Client: The target is a histidine kinase from the Bacteroidota/Chlorobiota group, possibly one domain of it, and the binder is a nanobody. Both chains are numbered sequentially from their first residue.

Target sequence: MTEFEEFETEDDLHEAVSSVYHDLNNPLSIIAGNAQFLLELSQEKDLDEQFASSAQDIQEASQRMSESLQRLTRLKDHLEDQQ

Starting nanobody sequence: QVQLVESGGGLVQPGGRLRLSCAASGFTFNGAVMQWYRQSPGTERELVAAIAPGGGLTDYGDSVKGRFTISRDNAKTTVYLEMNSLKPEDTATYYCSANNLGSSYWGRGTQVTVSS

The two are predicted to dock like this:
């Protein structure tokens, strides 16, 4: 989707930021949860280190995405404070 | 507000069965690893069972394998623990736990007592 929303008010911007946050946070949460589970399972079952390494790579990528979402959340909070 | 509310605990005789439920709210349940832990006085809290997002992968503590079953219903944001062939050693407070994006959440627990 590439349609650009025109922002008439701070409420419009807040809604757009919130929508992007939710669109990213939901799939990220699923990715992070499964990566964490696989990492823990690989350690418990003493699986080949390639399984643990792959799960760890996914978890690290998820952490980087979470940090980006935190920056987006701080922007949203800043906009709310500038009433 | 994150809430995890356990229910279904009680007193049961050895060999009996119980079903625990944990109703969850306030976080993205579908992406959370859901877990059951238990603790008896004077012991460390121990993992009983865990279930991945989507429900396709599960893990169990060695002492409960084959007797307990974890499941989740994402539409109801609820996780369950079916407990069969209960033993006195299963007596503990059972806690529901969620891990979501690195944050851990815990319920208040429900008591399970297995005694003659």
């Amino acid at each position: 989707m590439t349609e650009f929303e025109e922002f008439e008010t701070e409420d419009d911007l807040h809604e757009a930021v919130s929508s992007v946050y939710h669109d990213l946070n939901n799939p990220l949460s699923i990715i992070a949860g499964n990566a964490q589970f696989l990492l823990e399972l690989s350690q418990e079952k003493d699986l080949d280190e390639q399984f643990a390494s792959s799960a760890q790579d996914i978890q690290e990528a998820s952490q980087r995405m979470s940090e980006s979402l935190q920056r987006l959340t701080r922007l949203k909070d800043h906009l709310e404070d500038q009433q | 507000q994150v809430q995890l509310v356990e229910s279904g605990g009680g007193l049961v005789q050895p060999g009996g069965r119980l079903r625990l439920s944990c109703a969850a709210s306030g976080f993205t349940f579908n992406g959370a690893v859901m877990q059951w832990y238990r603790q008896s006085p004077g012991t460390e809290r121990e993992l009983v069972a865990a279930i991945a997002p989507g429900g396709g992968l599960t893990d169990y503590g060695d002492s409960v394998k084959g007797r307990f079953t974890i499941s989740r219903d994402n539409a109801k944001t609820t996780v369950y623990l079916e407990m069969n062939s209960l033993k006195p050693e299963d007596t503990a407070t059972y806690y529901c736990s969620a891990n979501n994006l690195g944050s851990s959440y815990w319920g208040r627990g429900t008591q399970v007592t297995v005694s003659s």

Consultant: Every structure and every effect on binding discussed here is computed from models, and none has been tested in the laboratory.

Client: Is it true that the edit T to L at position 28, in CDR1 of the nanobody, would leave binding to the target unaffected?

Consultant: No, binding is predicted to rise, so L28 is carried forward. In the starting design, T28 rests against target S29. L28 keeps that contact and also reaches target N25. The likely reason is size: leucine is larger and more hydrophobic, so it can cover more of the helix surface.

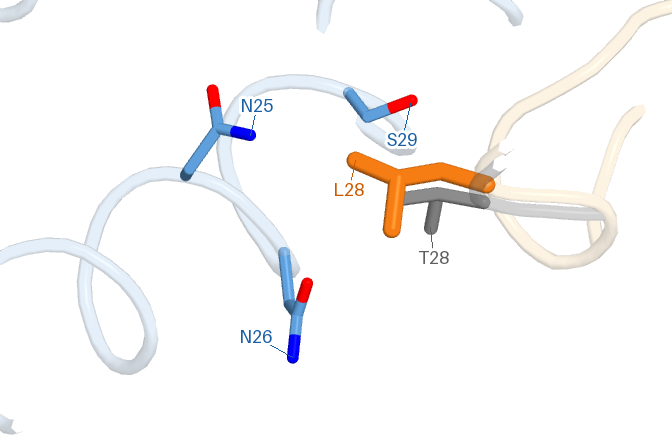
The edit T to L at position 28, with the old side chain gray, the new one orange and target residues N25, N26 and S29 blue. Only one of the repeated predictions is pictured each time, with dashes for its possible hydrogen bonds; some don't hold up in repeat predictions, and the text doesn't count them.

Client: Does the edit P to L at position 53, in CDR2, weaken the interaction between the binder and the target?

Consultant: Yes, it is predicted to weaken the interaction severely, so P53 stays. In the running best, P53 nestles against target I30, G33 and N34. With L53 the model no longer settles on a reliable placement, so there are no new contacts to read. Perhaps proline's compact, rigid shape suits this spot better than a longer, flexible side chain.

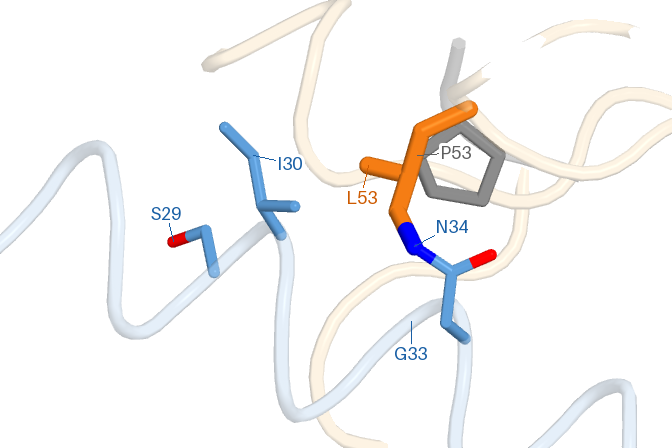
The edit P to L at position 53, with target residues S29, I30, G33 and N34.

Client: If the variant with S to D at position 104, in CDR3, were made, would it lose grip on the target?

Consultant: No, its grip is expected to stay about the same, and the running best keeps S104. Neither S104 nor D104 holds a steady contact with the target. A residue that far from the partner probably has little influence, even when the edit adds a negative charge.

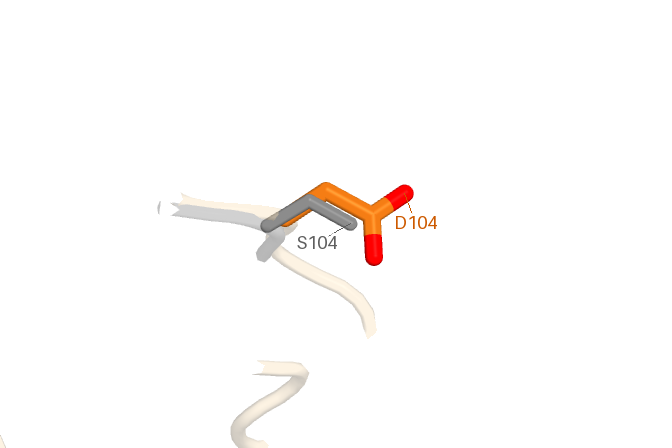
The edit S to D at position 104, where no target residue is close enough to be drawn.

Client: Could you kindly advise me whether G to P at position 31, in CDR1, together with P to S at position 53, in CDR2, weakens or strengthens the grip of this binder on the target?

Consultant: The pair is predicted to weaken it drastically, and neither edit is kept. Before the change, G31 only grazes target S29, I30 and G33, while P53 sits firmly against I30, G33 and N34. Afterwards the model finds no dependable position for either new residue. Proline at 31 may stiffen the loop, and serine at 53 gives up proline's rigid ring, but the two effects cannot be separated here.

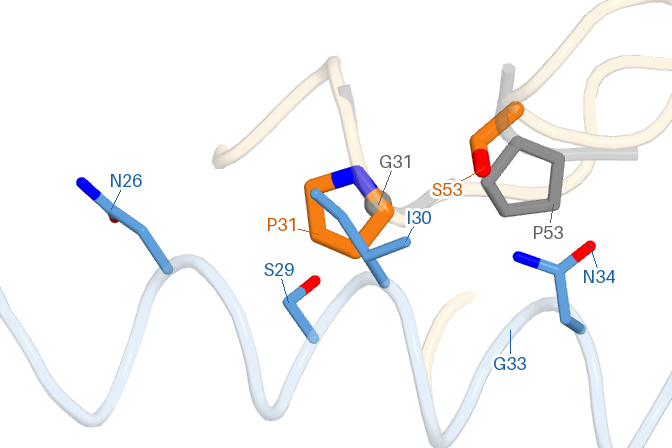
The edits G to P at position 31 and P to S at position 53, laid onto the earlier design's pose, with target residues N26, S29, I30, G33 and N34.

Client: Which better describes the variant with V to L at position 33, in CDR1, and L to F at position 101, in CDR3: a stronger binder than the running best, or a weaker one?

Consultant: A stronger binder, by prediction, and both edits are carried forward. V33 touches target G33 and F37; L33 touches Q36 and F37. The change at 101 is broader: L101 meets only S29, whereas F101 spreads over N25, L28, S29, A32 and S66. Nearby, binder Q35 gains a hydrogen bond to target E40, while N100 loses one to S29. The large aromatic ring probably helps by covering more surface, though the pair was judged together.

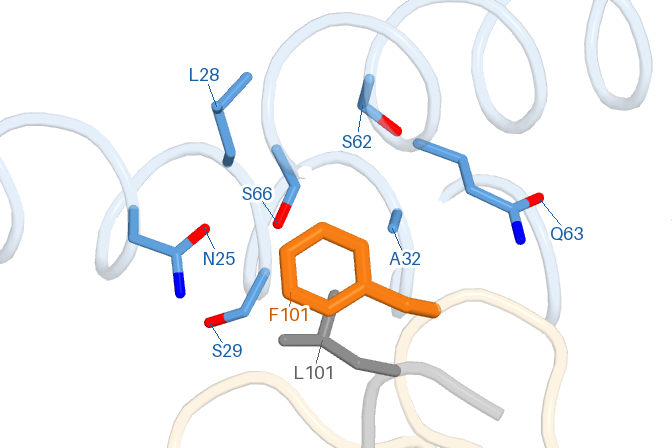
The edit L to F at position 101, with target residues N25, L28, S29, A32, S62, Q63 and S66.

Client: Is it true that F to L at position 101 together with S to D at position 104, both in CDR3, would leave binding to the target unaffected?

Consultant: No, binding is predicted to drop, so F101 and S104 remain. L101 keeps target L28 and S29 but gives up N25, A32 and S66. Binder N100 regains a hydrogen bond to S29, which evidently does not make up the difference. D104 again touches nothing, and it made little difference alone in an earlier design, so the smaller side chain at 101 is the likelier cause.

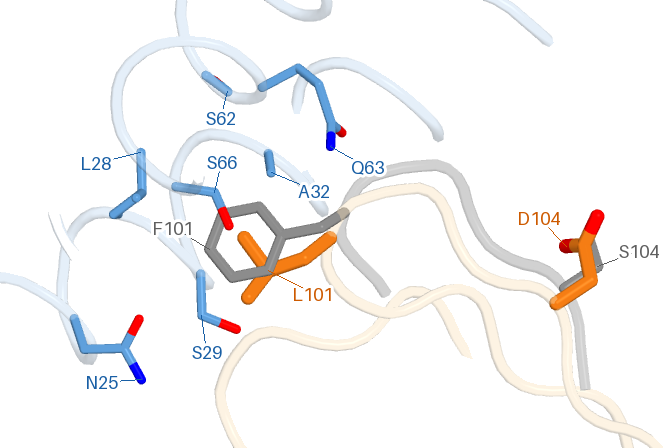
The edits F to L at position 101 and S to D at position 104, with target residues N25, L28, S29, A32, S62, Q63 and S66.

Client: Does D to Y at position 59, in CDR2, combined with F to T at position 101, weaken the interaction between the binder and the target?

Consultant: Yes, the predicted loss is large, and both edits are dropped. D59 lies against target F37 and L41, with its negative charge uncomfortably close to that of E44. Removing that charge might have been expected to help, but the model gives no trustworthy pose for Y59 or T101. Threonine is too small to replace the phenylalanine's broad contact, which may account for part of the loss; the share due to Y59 is unknown.

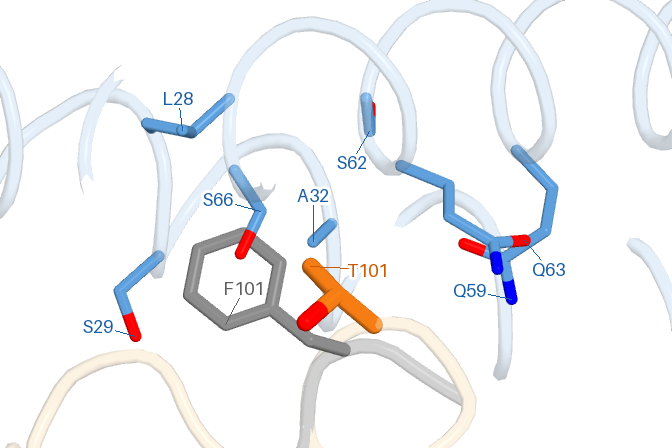
The edit F to T at position 101, with target residues L28, S29, A32, Q59, S62, Q63 and S66.

Client: If the variant with N to T at position 99 and F to H at position 101, both in CDR3, were made, would it lose grip on the target?

Consultant: Yes, its grip is predicted to loosen, so N99 and F101 stay. T99 still rests on target Q36, just as N99 does. H101 holds on to L28 and S29 but loses N25, A32 and S66. Histidine is aromatic too, yet smaller and more polar, which may be why it covers less here.

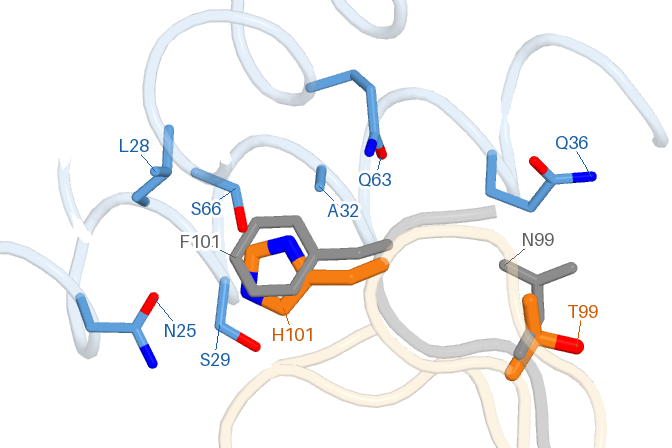
The edits N to T at position 99 and F to H at position 101, with target residues N25, L28, S29, A32, Q36, Q63 and S66.

Client: Could you kindly advise me whether G to A at position 31, in CDR1, with L to P at position 57, in CDR2, weakens or strengthens the grip of this binder on the target?

Consultant: It is predicted to weaken it greatly, and the running best is unchanged. G31 makes only slight contact with target S29, I30 and G33, while L57 lies against F37. Neither A31 nor P57 can be placed with confidence. Proline may disturb the shape of the CDR2 segment, but the contacts cannot say which edit does the harm.

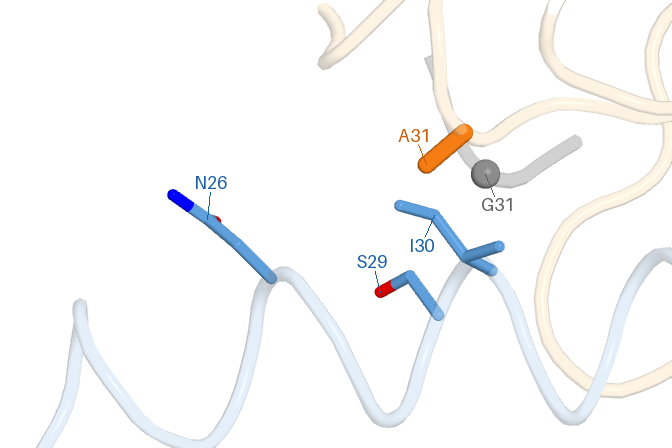
The edit G to A at position 31, with target residues N26, S29 and I30.

Client: Which better describes the variant with F to Q at position 101: a stronger binder than the running best, or a weaker one?

Consultant: A weaker one, according to the prediction, so F101 stays. This edit stands alone, so the result belongs to position 101. Q101 forms a hydrogen bond to target N25 and still touches S29, but the contacts with L28, A32 and S66 disappear. One polar bond apparently does not repay the lost aromatic coverage.

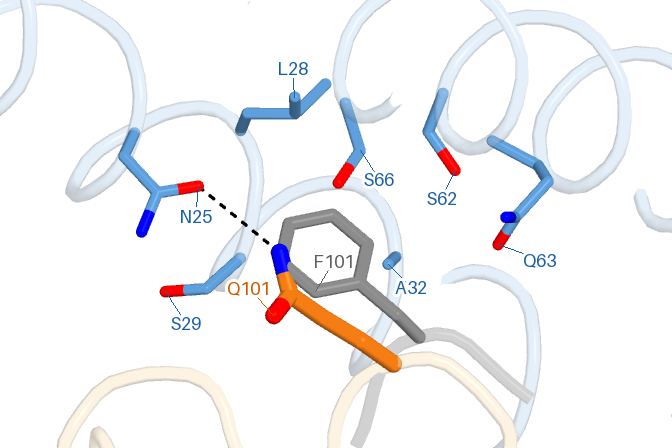
The edit F to Q at position 101, with target residues N25, L28, S29, A32, S62, Q63 and S66.

Client: Is it true that A to T at position 52, in CDR2, and N to L at position 99, in CDR3, would together leave binding to the target unaffected?

Consultant: No, binding is predicted to fall sharply, and both edits are rejected. Yet T52 still meets target F37, and L99 still meets Q36. The visible losses lie elsewhere: binder D59 leaves L41, and F101 leaves N25. Those changes seem too modest to explain so large a drop, and the two edits cannot be told apart.

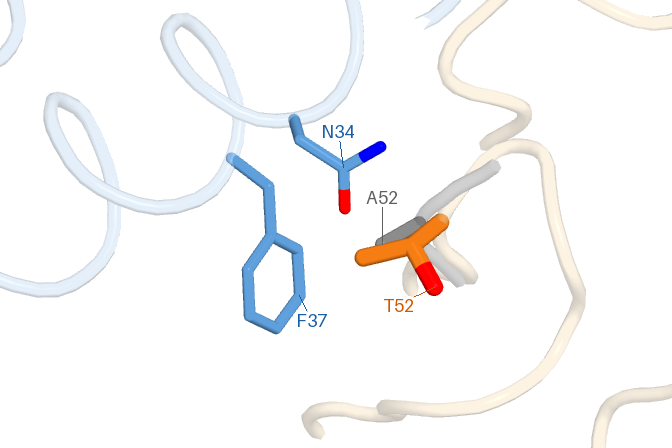
The edit A to T at position 52, with target residues N34 and F37.

Client: Does F to T at position 101 with G to N at position 102, both in CDR3, weaken the interaction between the binder and the target?

Consultant: Yes, it is predicted to weaken the interaction badly, so F101 and G102 remain. F101 holds its wide patch on the target, while G102 only brushes Q59. The variant has no reliable modeled placement. Losing the large ring at 101 is a plausible contributor, but N102 may matter as well.

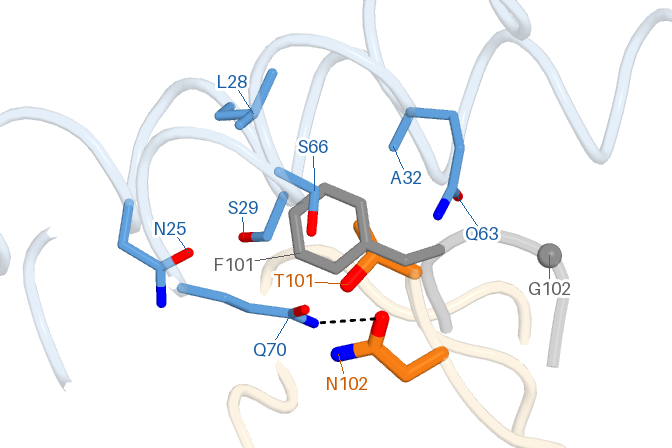
The edits F to T at position 101 and G to N at position 102, with target residues N25, L28, S29, A32, Q63, S66 and Q70.

Client: If the variant with P to E at position 53 were made, would it lose grip on the target?

Consultant: Yes, its grip is predicted to loosen a great deal, and P53 is retained. E53 keeps contact with target I30 but loses G33 and N34. A flexible, charged side chain probably suits this small patch less well than compact proline.

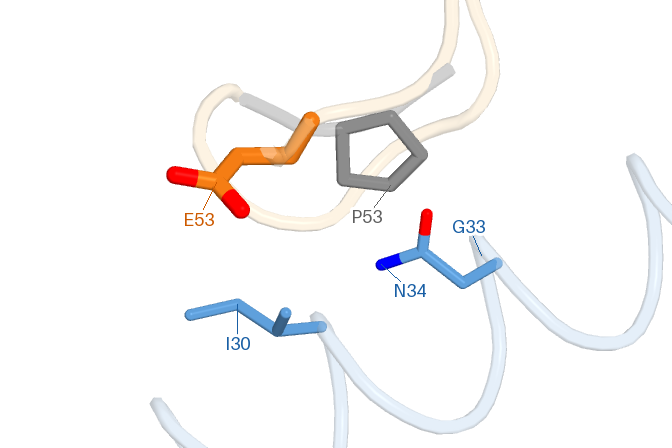
The edit P to E at position 53, with target residues I30, G33 and N34.

Client: Could you kindly advise me whether S to E at position 104 weakens or strengthens the grip of this binder on the target?

Consultant: Neither; the grip is predicted to be essentially unchanged, and S104 stays in the running best. E104, like S104, has no steady contact with the target. Its distance from the interface probably explains why the added charge matters so little.

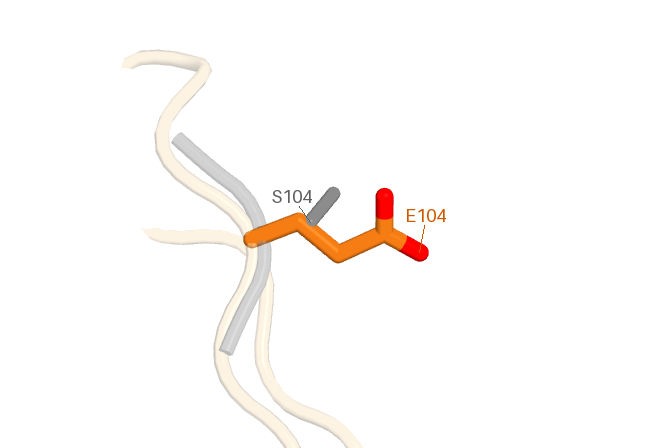
The edit S to E at position 104, where no target residue is close enough to be drawn.

Client: Which better describes the variant with N to L at position 99 and F to L at position 101: a stronger binder than the running best, or a weaker one?

Consultant: A much weaker one, by prediction, so neither edit is kept. L99 has only a faint touch on target Q36 and E40, where N99 sat firmly on Q36. L101 keeps S29 alone out of F101's five contacts, and binder A50 loses F37. N100 gains a hydrogen bond to S29, too little to compensate. The smaller side chain at 101 probably contributes, but the pair does not reveal each edit's share.

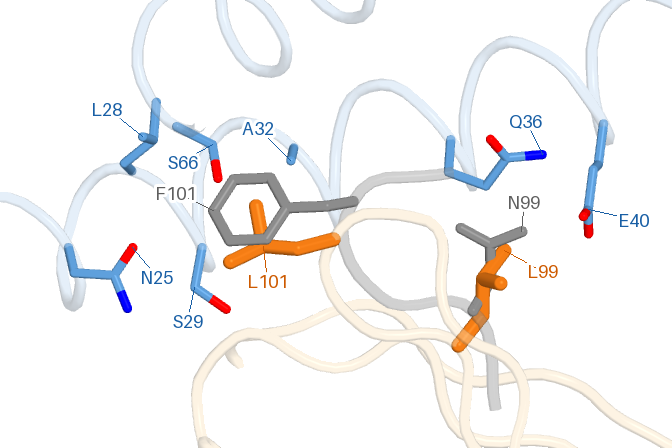
The edits N to L at position 99 and F to L at position 101, with target residues N25, L28, S29, A32, Q36, E40 and S66.

Client: Is it true that L to Q at position 57, in CDR2, together with N to T at position 100, in CDR3, would leave binding to the target unaffected?

Consultant: No, binding is predicted to rise, and both edits are carried forward. Q57 still lies against target F37, as L57 did. N100 had only a slight contact with S29, and T100 has no steady one. F101 also gives up N25. The contacts therefore do not explain the gain, and neither edit can claim it alone.

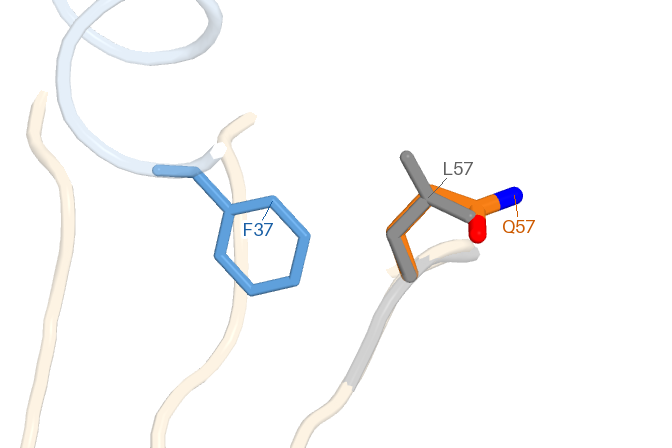
The edit L to Q at position 57, with target residue F37.

Client: Which design is the overall best, then?

Consultant: It is this last one, carrying L28, L33, Q57, T100 and F101. It is predicted to bind far better than the starting design, although confidence in its modeled interface is only moderate.

Final nanobody sequence: QVQLVESGGGLVQPGGRLRLSCAASGFLFNGALMQWYRQSPGTERELVAAIAPGGGQTDYGDSVKGRFTISRDNAKTTVYLEMNSLKPEDTATYYCSANTFGSSYWGRGTQVTVSS

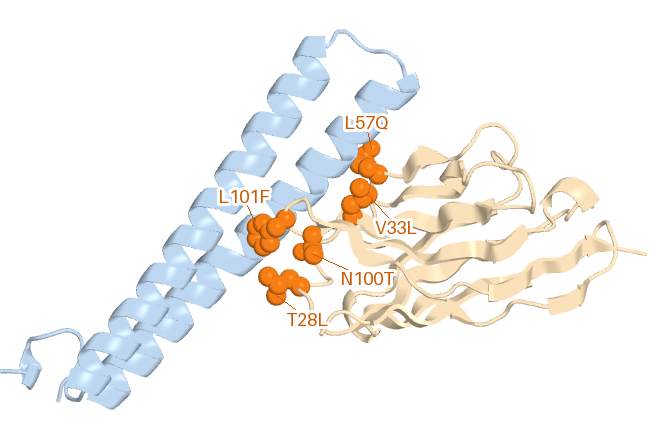
The whole final complex, with the target pale blue, the binder pale orange and the side chains that differ from the start shown as orange spheres.

Client: What does this target want from a binder?

Consultant: The predictions favor a broad aromatic side chain at position 101, lying over target L28, S29, A32 and S66. Every replacement of F101 tried, with L, T, H or Q, scores lower in prediction, though only Q was tested alone. At position 28, leucine is favored over threonine against N25 and S29.

Target F37 is the center of the CDR2 contact, met by A50, A52, Q57 and D59, with L33 joining from CDR1. Leucine at 33 and glutamine at 57 are supported only as parts of pairs. Small A52 is best left alone, since its one replacement came in a pair that fared badly. Position 53 favors compact proline beside I30, G33 and N34; L and E each fail there in prediction, as does S within a pair.

The predictions also favor keeping N99 on Q36, and Q35 with its hydrogen bond to E40. G31 is best left as it is, though it was changed only in pairs. D59 sits near the like-charged E44, a possible weak point, but its only replacement came alongside the loss of F101, so that question stays open. Position 104 tolerates a negative charge but offers no evident gain.